A binder for bacterial superoxide dismutase faces a chemically mixed site, where aromatic rings lie among histidines, amides and charged groups. Covering the nonpolar surfaces is generally favorable, but each polar group buried along the way gives up its water and needs a new partner.

The target sequence is: MAFNLMELPYALSDLEPYMSQKTLGFHYQKHHAGYVANLNKLIGDVDDELESVISSSSGLVFNNSAQIWNHNFFWQSMSPQGGGAPPEPVEQALSSAFGSVSQFKKLFSEAALSQFGSGWAWLVDDGDDLKIMKTSNADLPLMHSAQSMLTIDVWEHAYYLDHQNHRVDYINTFVDHLVNWSLIESLIINP

The starting design, an 87-residue minibinder, is: NEKVSKKIDEKLKEIKKLIDEFIKSGAKSEKLKEKIKHNFYQLMALNYEADFNDEQKKLLIKYANEFKKSKKEPASWLDDLVEIYLQ

Folding the sequences together gives this model.
């Protein structure tokens, strides 16, 4: 069975004005769809789940399969109703791990900004506690025994059309207006 | 459409000009690197509106490789763009 491009949970224009329709369209229809097409071409039809392909591969197979997973999760990490105050269970979890929601936002933003070159920043559960992780290129928490709870894509394709070299503006917009607190809540309740 | 394809051709010419300027200036200008990166992403935004023809794909790959060779730094963003069009 070939791997499929995930349907977006919202319309291409639904993240306006925080992420332009052109940026989301470019990101989804060219980059994400491209990773899916590349993976299917590389491995053909397989019975394996995406995470099994990621964990047992290297090189181009790893890069394309991991980027499919990362982008699937990224679309879920944003919401047209995102940002604002987190629901109480999320607020309590973040406060317990980081001291406050505000401190979490600061540390998460610092990780996203300081990720050298292309990559990702993550909120993860490492089995003991909630932590912040940053990963280069296609690398992801699955390969580091951590469960992903939220991600921001800091590959240039995620923000360059809207923000050019001002990655910090993209990160602030994500944290303030796009972050899907409900995703984090669901993963806390149903890990 | 034909209007977007003409814009793609014009953007490819601009990218080539900027890469030539970058190389001629000693391949160290951070301002030129950023300008080149911006122009590659504007080219990709045009690809959302119209597919690249075979000549446009060849030029994209050629100019990306010229820039990658000249800057001597890892450029995952550029490899990412090129990989999309090798399919």
């Amino acid at each position: 069975m070939a791997f499929n491009l995930m349907e977006l949970p919202y319309a291409l224009s639904d993240l306006e004005p925080y992420m332009s329709q052109k940026t989301l369209g470019f990101h989804y229809q060219k980059h994400h769809a491209g990773y899916v097409a590349n993976l299917n071409k590389l491995i053909g039809d397989v019975d394996d789940e995406l995470e099994s392909v990621i964990s047992s591969s290297s090189g181009l197979v790893f890069n394309n399969s991991a980027q499919i997973w990362n982008h699937n999760f990224f679309w879920q990490s944003m919401s047209p109703q995102g940002g604002g105050a987190p629901p109480e269970p999320v607020e309590q979890a973040l406060s317990s791990a980081f001291g406050s929601v505000s401190q979490f936002k600061k540390l998460f933003s610092e990780a996203a900004l300081s990720q050298f070159g292309s990559g990702w920043a993550w909120l993860v559960d490492d089995g003991d506690d909630l932590k912040i992780m940053k990963t280069s290129n296609a690398d992801l928490p699955l390969m580091h025994s951590a469960q992903s709870m939220l991600t921001i894509d800091v590959w240039e394709h995620a923000y360059y059309l809207d923000h050019q070299n001002h990655r910090v503006d993209y990160i602030n917009t994500f944290v303030d207006h796009l972050v899907n607190w409900s995703l984090i809540e669901s993963l806390i309740i149903n890990p | 459409n034909e209007k977007v394809s003409k814009k793609i051709d014009e953007k490819l010419k601009e990218i080539k000009k900027l890469i030539d300027e970058f190389i001629k200036s000693g391949a160290k200008s951070e301002k030129l690197k950023e300008k080149i990166k911006h122009n590659f992403y504007q080219l990709m935004a045009l690809n959302y509106e119209a597919d690249f023809n075979d000549e446009q794909k060849k030029l994209l790959i050629k100019y990306a490789n010229e820039f990658k060779k000249s800057k001597k730094e890892p450029a995952s963003w550029l490899d990412d763009l090129v990989e999309i069009y090798l399919q």

All structures here come from a model, and the effects on binding are predicted from those structures rather than measured.

The binder meets the target mainly through two helices. On helix 2, K37, Y41 and Y48 span a surface that includes the target's F26, Q29, E156 and Y160. On helix 4, S76, W77 and D80 face the region around the target's H31, Y35 and W155. Each variant is made from, and compared with, the best design so far, called the template.

What happens when the binder changes from D to S at position 51, in a loop, and from S to D at position 76, on helix 4? The variant ranks worse. S76 hydrogen-bonds to the target's N137 and rests against its W155, whereas D76 only grazes them, and S51 loses a marginal contact with the target's K30. A carboxylate may sit poorly beside that tryptophan, though the two replacements are not tested apart.

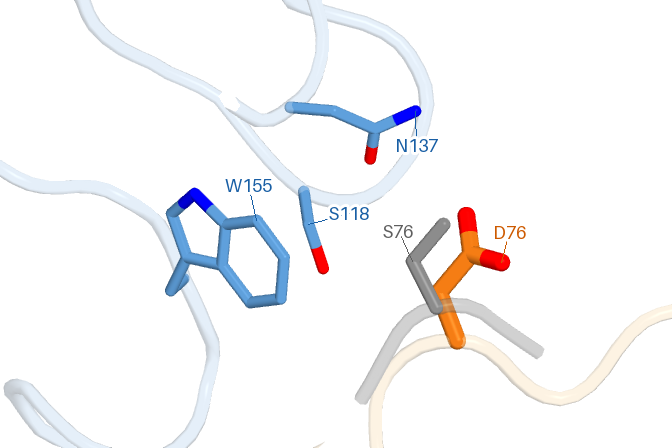
S to D at position 76 beside the target's S118, N137 and W155, with the old side chain gray, the new one orange and the target's residues blue. These views use one predicted model apiece and draw its polar contacts as dashes; the text follows the consensus of the predictions, so the two can differ.

Does E to M at position 83, on helix 4, make a difference? Predicted affinity stays about the same, and the template is kept. The glutamate only brushes the target's N38, L60 and N64, while methionine settles against its Y35 and N38. Added contact does not always bring a gain.

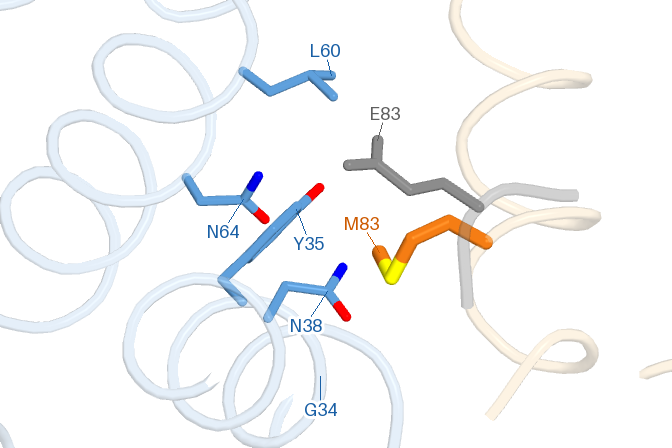
E to M at position 83, with the target's Y35, N38, L60 and N64.

How does helix 2 respond to Y to K at position 41 together with A to E at position 45? This pair ranks far worse. In the template, Y41 lies among the target's F26, E156, H157 and Y160, and A45 meets its L161. The variant cannot be placed reliably, plausibly because two charges now occupy positions that cover nonpolar surface.

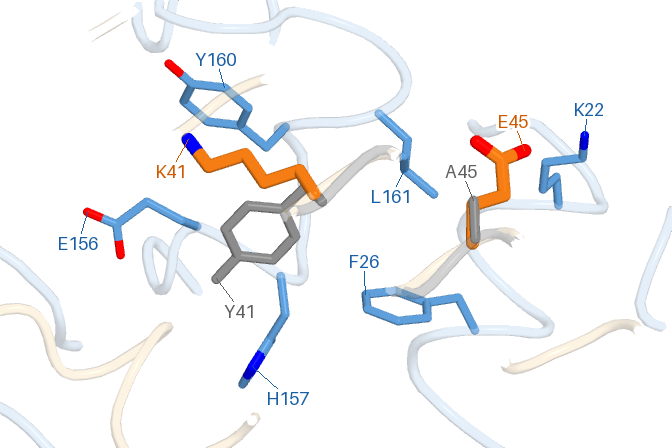
Y to K at position 41 and A to E at position 45, laid onto the template's pose near the target's F26, Y160 and L161.

What about W to A at position 77 with E to D at position 83? Predicted affinity is far lower. The template's W77 leans on the target's E156, while its E83 is peripheral. Losing the large ring is the likelier cause, but the model gives no dependable arrangement in which to check this.

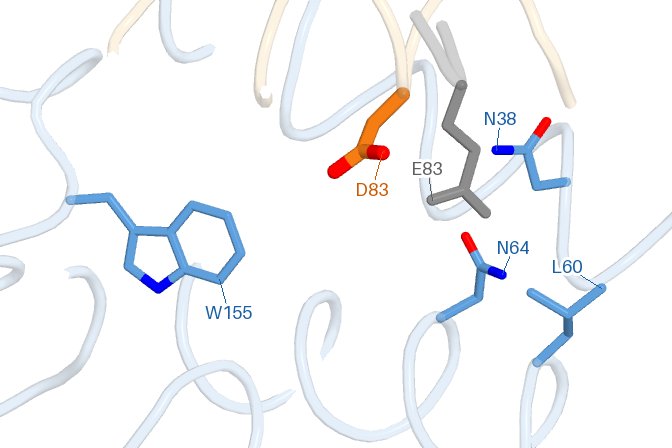
E to D at position 83, with the target's N38, L60, N64 and W155.

Where do K to A at position 37 and Y to N at position 48 leave the design? It ranks far worse, and its placement becomes uncertain. Alanine cannot make the lysine's salt bridge to the target's E156, and asparagine lacks the ring that covers the target's G25 and Q29. Either loss could matter.

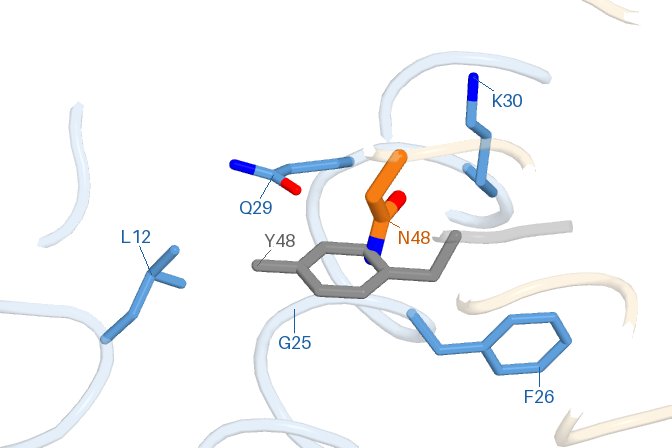
Y to N at position 48, near the target's G25, F26 and Q29.

What does W to H at position 77 do on its own? Predicted affinity is far lower, and no trustworthy binding geometry emerges. The tryptophan's contact with the target's E156 hardly explains so large an effect. Its bulk may also support the binder's own shape in a way that a smaller, more polar ring cannot.

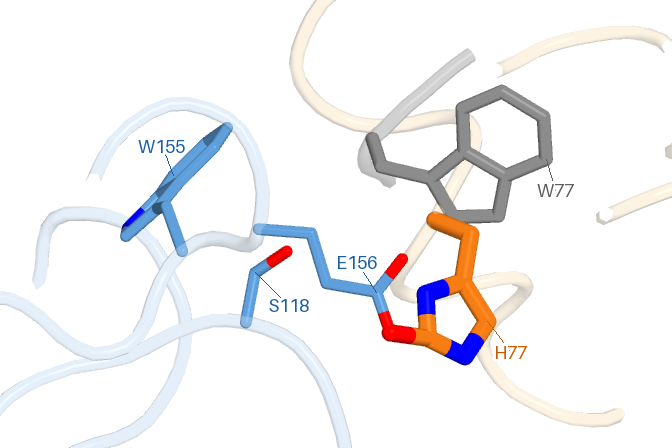
W to H at position 77, with the target's S118, W155 and E156.

How do K to Y at position 37 and D to L at position 80 fare? Together they rank far worse. The template's D80 hydrogen-bonds to the target's H31, Y35 and H157, which a leucine side chain cannot do, and tyrosine has no positive charge for the target's E156. Lost polar pairing is a reasonable inference, although the modelled complex is too uncertain to inspect.

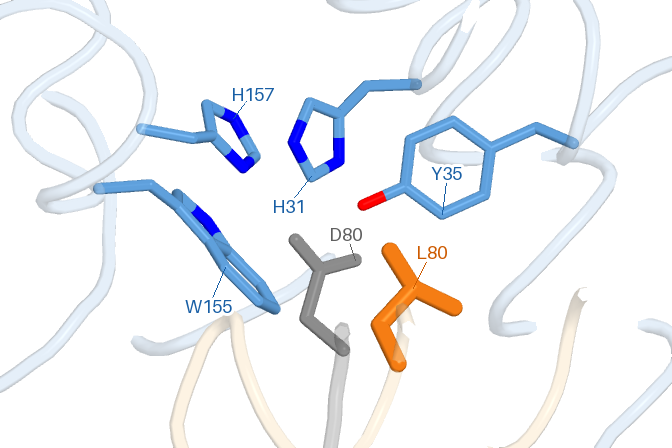
D to L at position 80, among the target's H31, Y35, W155 and H157.

What follows from A to G at position 45 and D to E at position 80? The variant ranks better and becomes the template. E80 keeps the hydrogen bonds to the target's H31, Y35 and H157, and now presses against those rings as well as W155. G45 has little contact with the target's L161, and the binder's M44 slips off the target's F26. The longer acid probably fills its site more fully, but the glycine may also contribute.

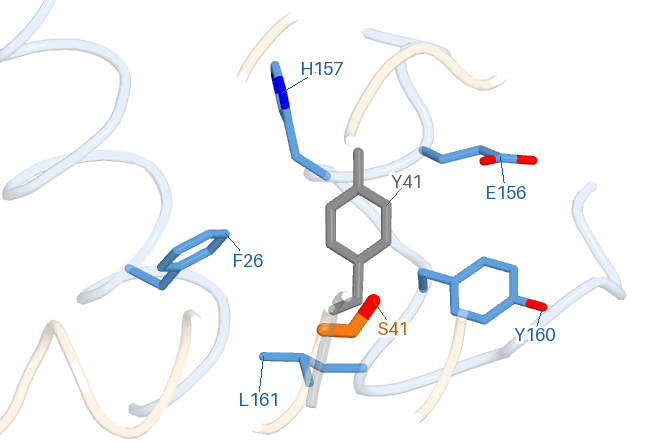
Y to S at position 41, with the target's F26, E156, H157, Y160 and L161.

Before those replacements are carried forward, how does the starting design take Y to S at position 41 with E to Q at position 83? It ranks far worse than the start, with no reliable placement. Serine is much too small to cover the target's F26, H157 and Y160 as tyrosine does, which seems more consequential than altering the peripheral E83.

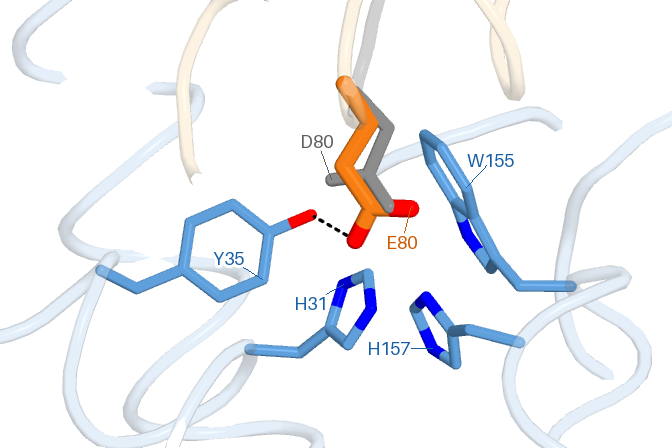
D to E at position 80, among the target's H31, Y35, W155 and H157.

With G45 and E80 in the template, what comes of D to E at position 51 and E to Q at position 80? Predicted affinity is far lower. Yet E51 retains the salt bridge that D51 makes to the target's K30 in this template, and Q80 still hydrogen-bonds to the target's H31, Y35 and H157, though it fits less closely against the last. These small differences suggest that the negative charge at position 80 matters, without ruling out an effect of the loop replacement.

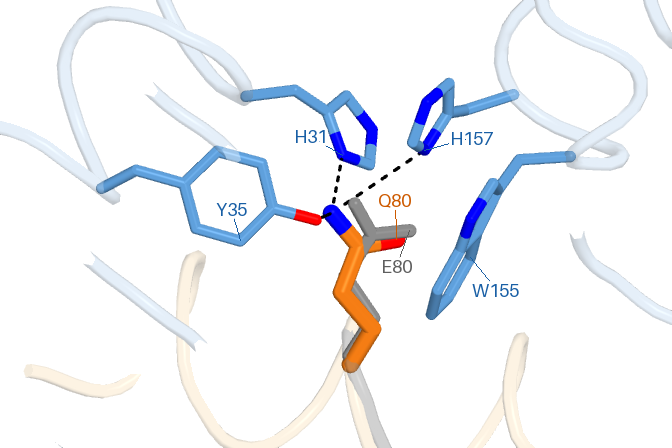
E to Q at position 80, with the target's H31, Y35, W155 and H157.

Does N to D at position 47, on helix 2, shift the ranking? It stays about level, so the template keeps N47. A hydrogen bond to the target's K30 becomes a salt bridge, while the binder's I84 loses contact with that lysine. The template's D51 already pairs with the same lysine, so a second acid may add little.

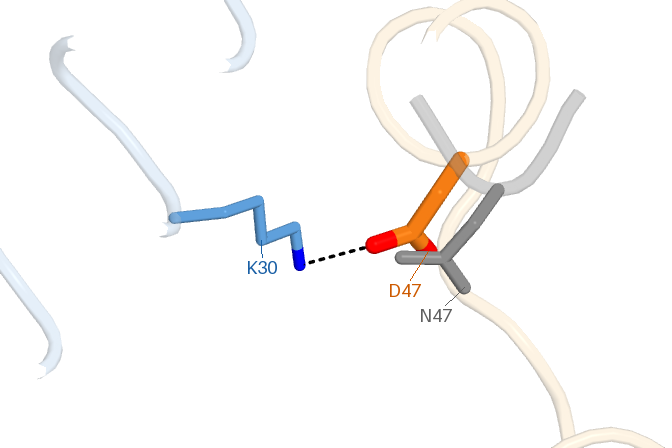
N to D at position 47, beside the target's K30.

What is the effect of Y to F at position 48 plus Y to M at position 85, on helix 4? The result ranks far worse. F48 still covers the target's G25 and F26 but cannot hydrogen-bond to its Q29. M85 makes no lasting contact, where Y85 lies against the target's K30 and hydrogen-bonds to its H31. One or both tyrosines may be valuable for combining a ring with a hydroxyl.

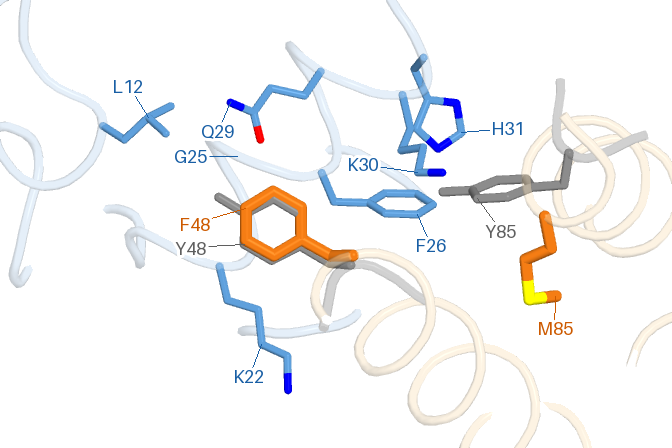
Y to F at position 48 and Y to M at position 85, near the target's F26, Q29, K30 and H31.

And Y to M at position 48 with S to K at position 76? Predicted affinity is again far lower. M48 reaches much the same patch but loses the target's K22 and the hydrogen bond to its Q29, whereas K76 preserves the serine's contacts with the target's N137 and W155. This points tentatively to position 48, although the binder's E34, K37 and H38 also lose contacts.

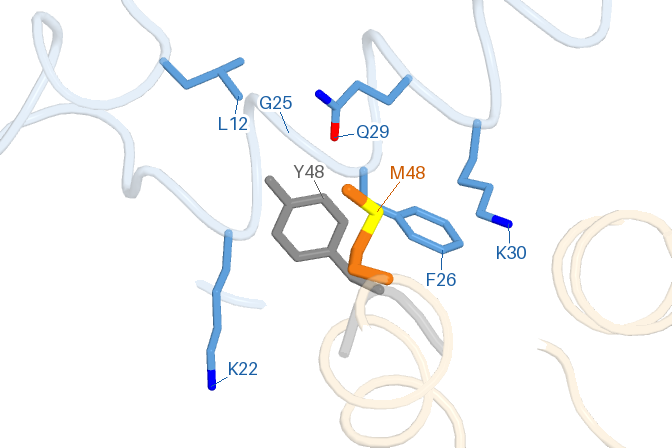
Y to M at position 48, with the target's K22, G25, F26, Q29 and K30.

How does Y to F at position 41 compare? Predicted affinity is higher, and F41 joins the template. The ring keeps its neighbors on the target, F26, E156, H157 and Y160, and adds L161. Nearby, the binder's H38 gains a hydrogen bond to the target's Q164, while Q42 and M44 meet the target's L161 and F26, although a few contacts elsewhere lapse. This site appears to suit a ring with no hydroxyl to bury.

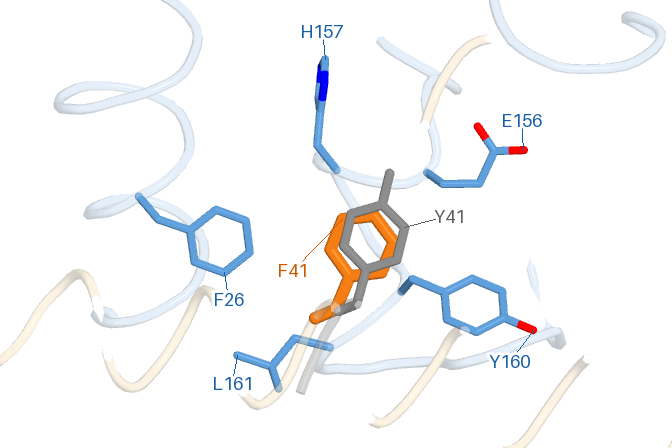
Y to F at position 41, among the target's F26, E156, H157, Y160 and L161.

What does M to A at position 44, on helix 2, bring? The variant ranks worse. Methionine reaches the target's F26, while alanine has no stable contact, and the binder's F41 and Q42 both come away from the target's L161. The longer nonpolar side chain probably helps seat this stretch of helix in the current template.

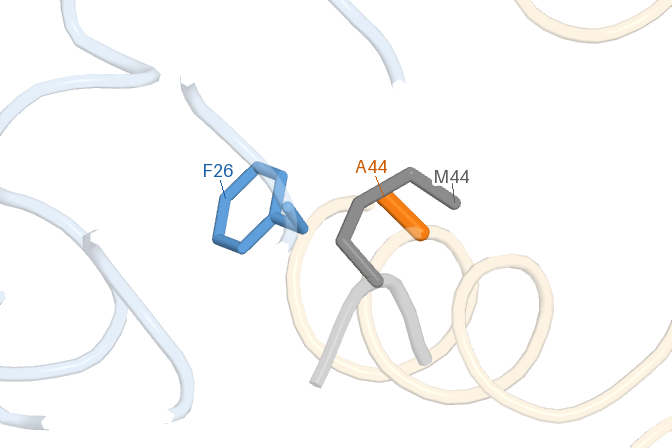
M to A at position 44, beside the target's F26.

What if F to Y at position 41 is combined with G to I at position 45? Predicted affinity is lower. Y41 hydrogen-bonds to the backbone of the target's H157 but leaves its F26, and I45 contacts the target's K22 and L161. Meanwhile, the binder's H38 and Q42 lose their partners. The result agrees with the earlier preference for phenylalanine, so isoleucine's own effect is unclear.

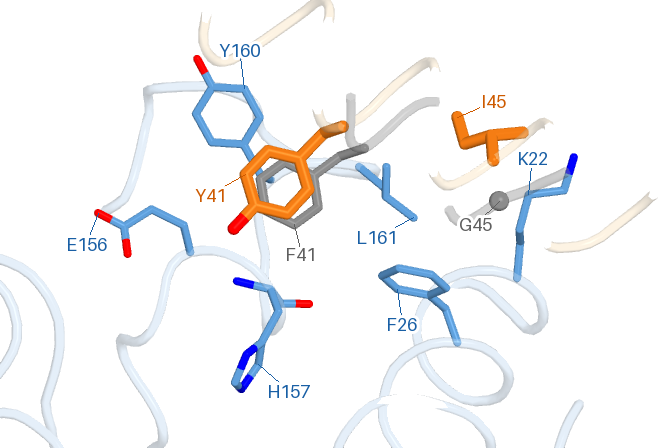
F to Y at position 41 and G to I at position 45, near the target's K22, F26, H157 and L161.

How does the design take E to G at position 34, on helix 2, and Q to L at position 87, at the chain's end? It ranks worse. L87 gains contact with the target's N38 and a backbone hydrogen bond to its K41, but G34 gives up the hydrogen bond to the target's Y160. That loss, perhaps with glycine loosening the helix, may outweigh the new contacts.

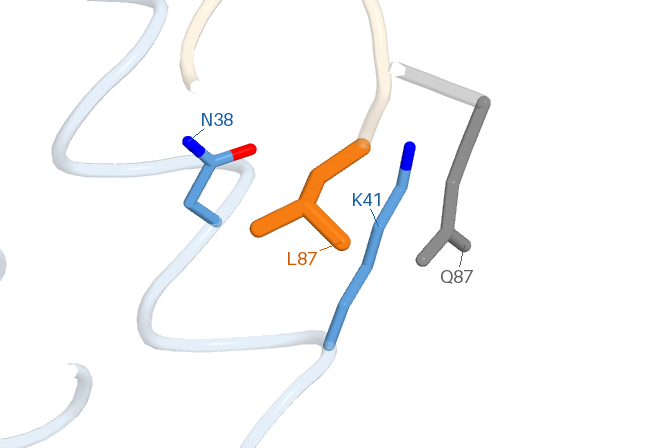
Q to L at position 87 near the target's N38 and K41, with the template laid onto the variant's pose.

What results from F to R at position 41 and Y to G at position 48? The variant ranks far worse, and the model finds no convincing way to seat it. Arginine brings a charge to the site between the target's F26 and L161, and glycine removes a ring that here stretches from the target's L12 to its Q29 and hydrogen-bonds to its Q21. Both replacements plausibly contribute.

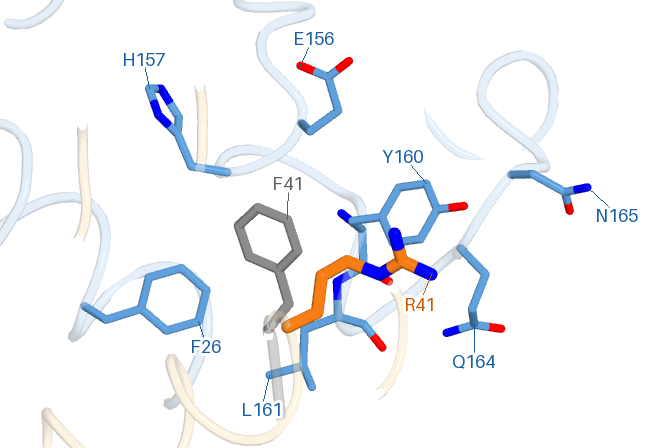
F to R at position 41, laid onto the template's pose near the target's F26, E156, H157, Y160 and L161.

The best design overall carries A to G at position 45, D to E at position 80 and Y to F at position 41. It ranks far better than the start, and its interface is modelled with confidence.

Its sequence is: NEKVSKKIDEKLKEIKKLIDEFIKSGAKSEKLKEKIKHNFFQLMGLNYEADFNDEQKKLLIKYANEFKKSKKEPASWLDELVEIYLQ

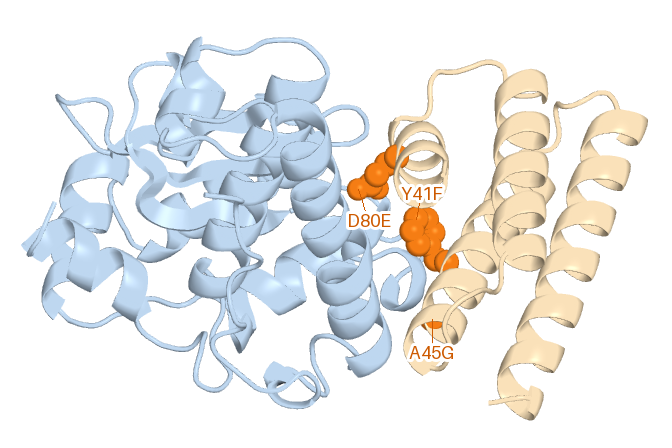
The whole final complex, with the target pale blue, the binder pale orange and the side chains that differ from the start as orange spheres.

For this target, the predictions favor aromatic side chains on helix 2 and a well-placed acid on helix 4. Binder position 41 does best with phenylalanine, set among the target's F26, H157, Y160 and L161, with methionine alongside at position 44. Position 48 appears to want tyrosine, whose hydroxyl can reach a target glutamine. Position 80 appears to want a carboxylate facing the target's H31, Y35 and H157, with glutamate favored when accompanied by glycine at position 45. Tryptophan is strongly preferred to histidine at position 77.

Paired replacements give less direct support for keeping the binder's K37, which pairs with the target's E156, along with its E34, S76 and Y85. The predictions argue against shrinking the key rings, putting a charge at position 41 or neutralizing position 80. They also show no clear reward for extra contact at position 83 or a salt bridge from position 47.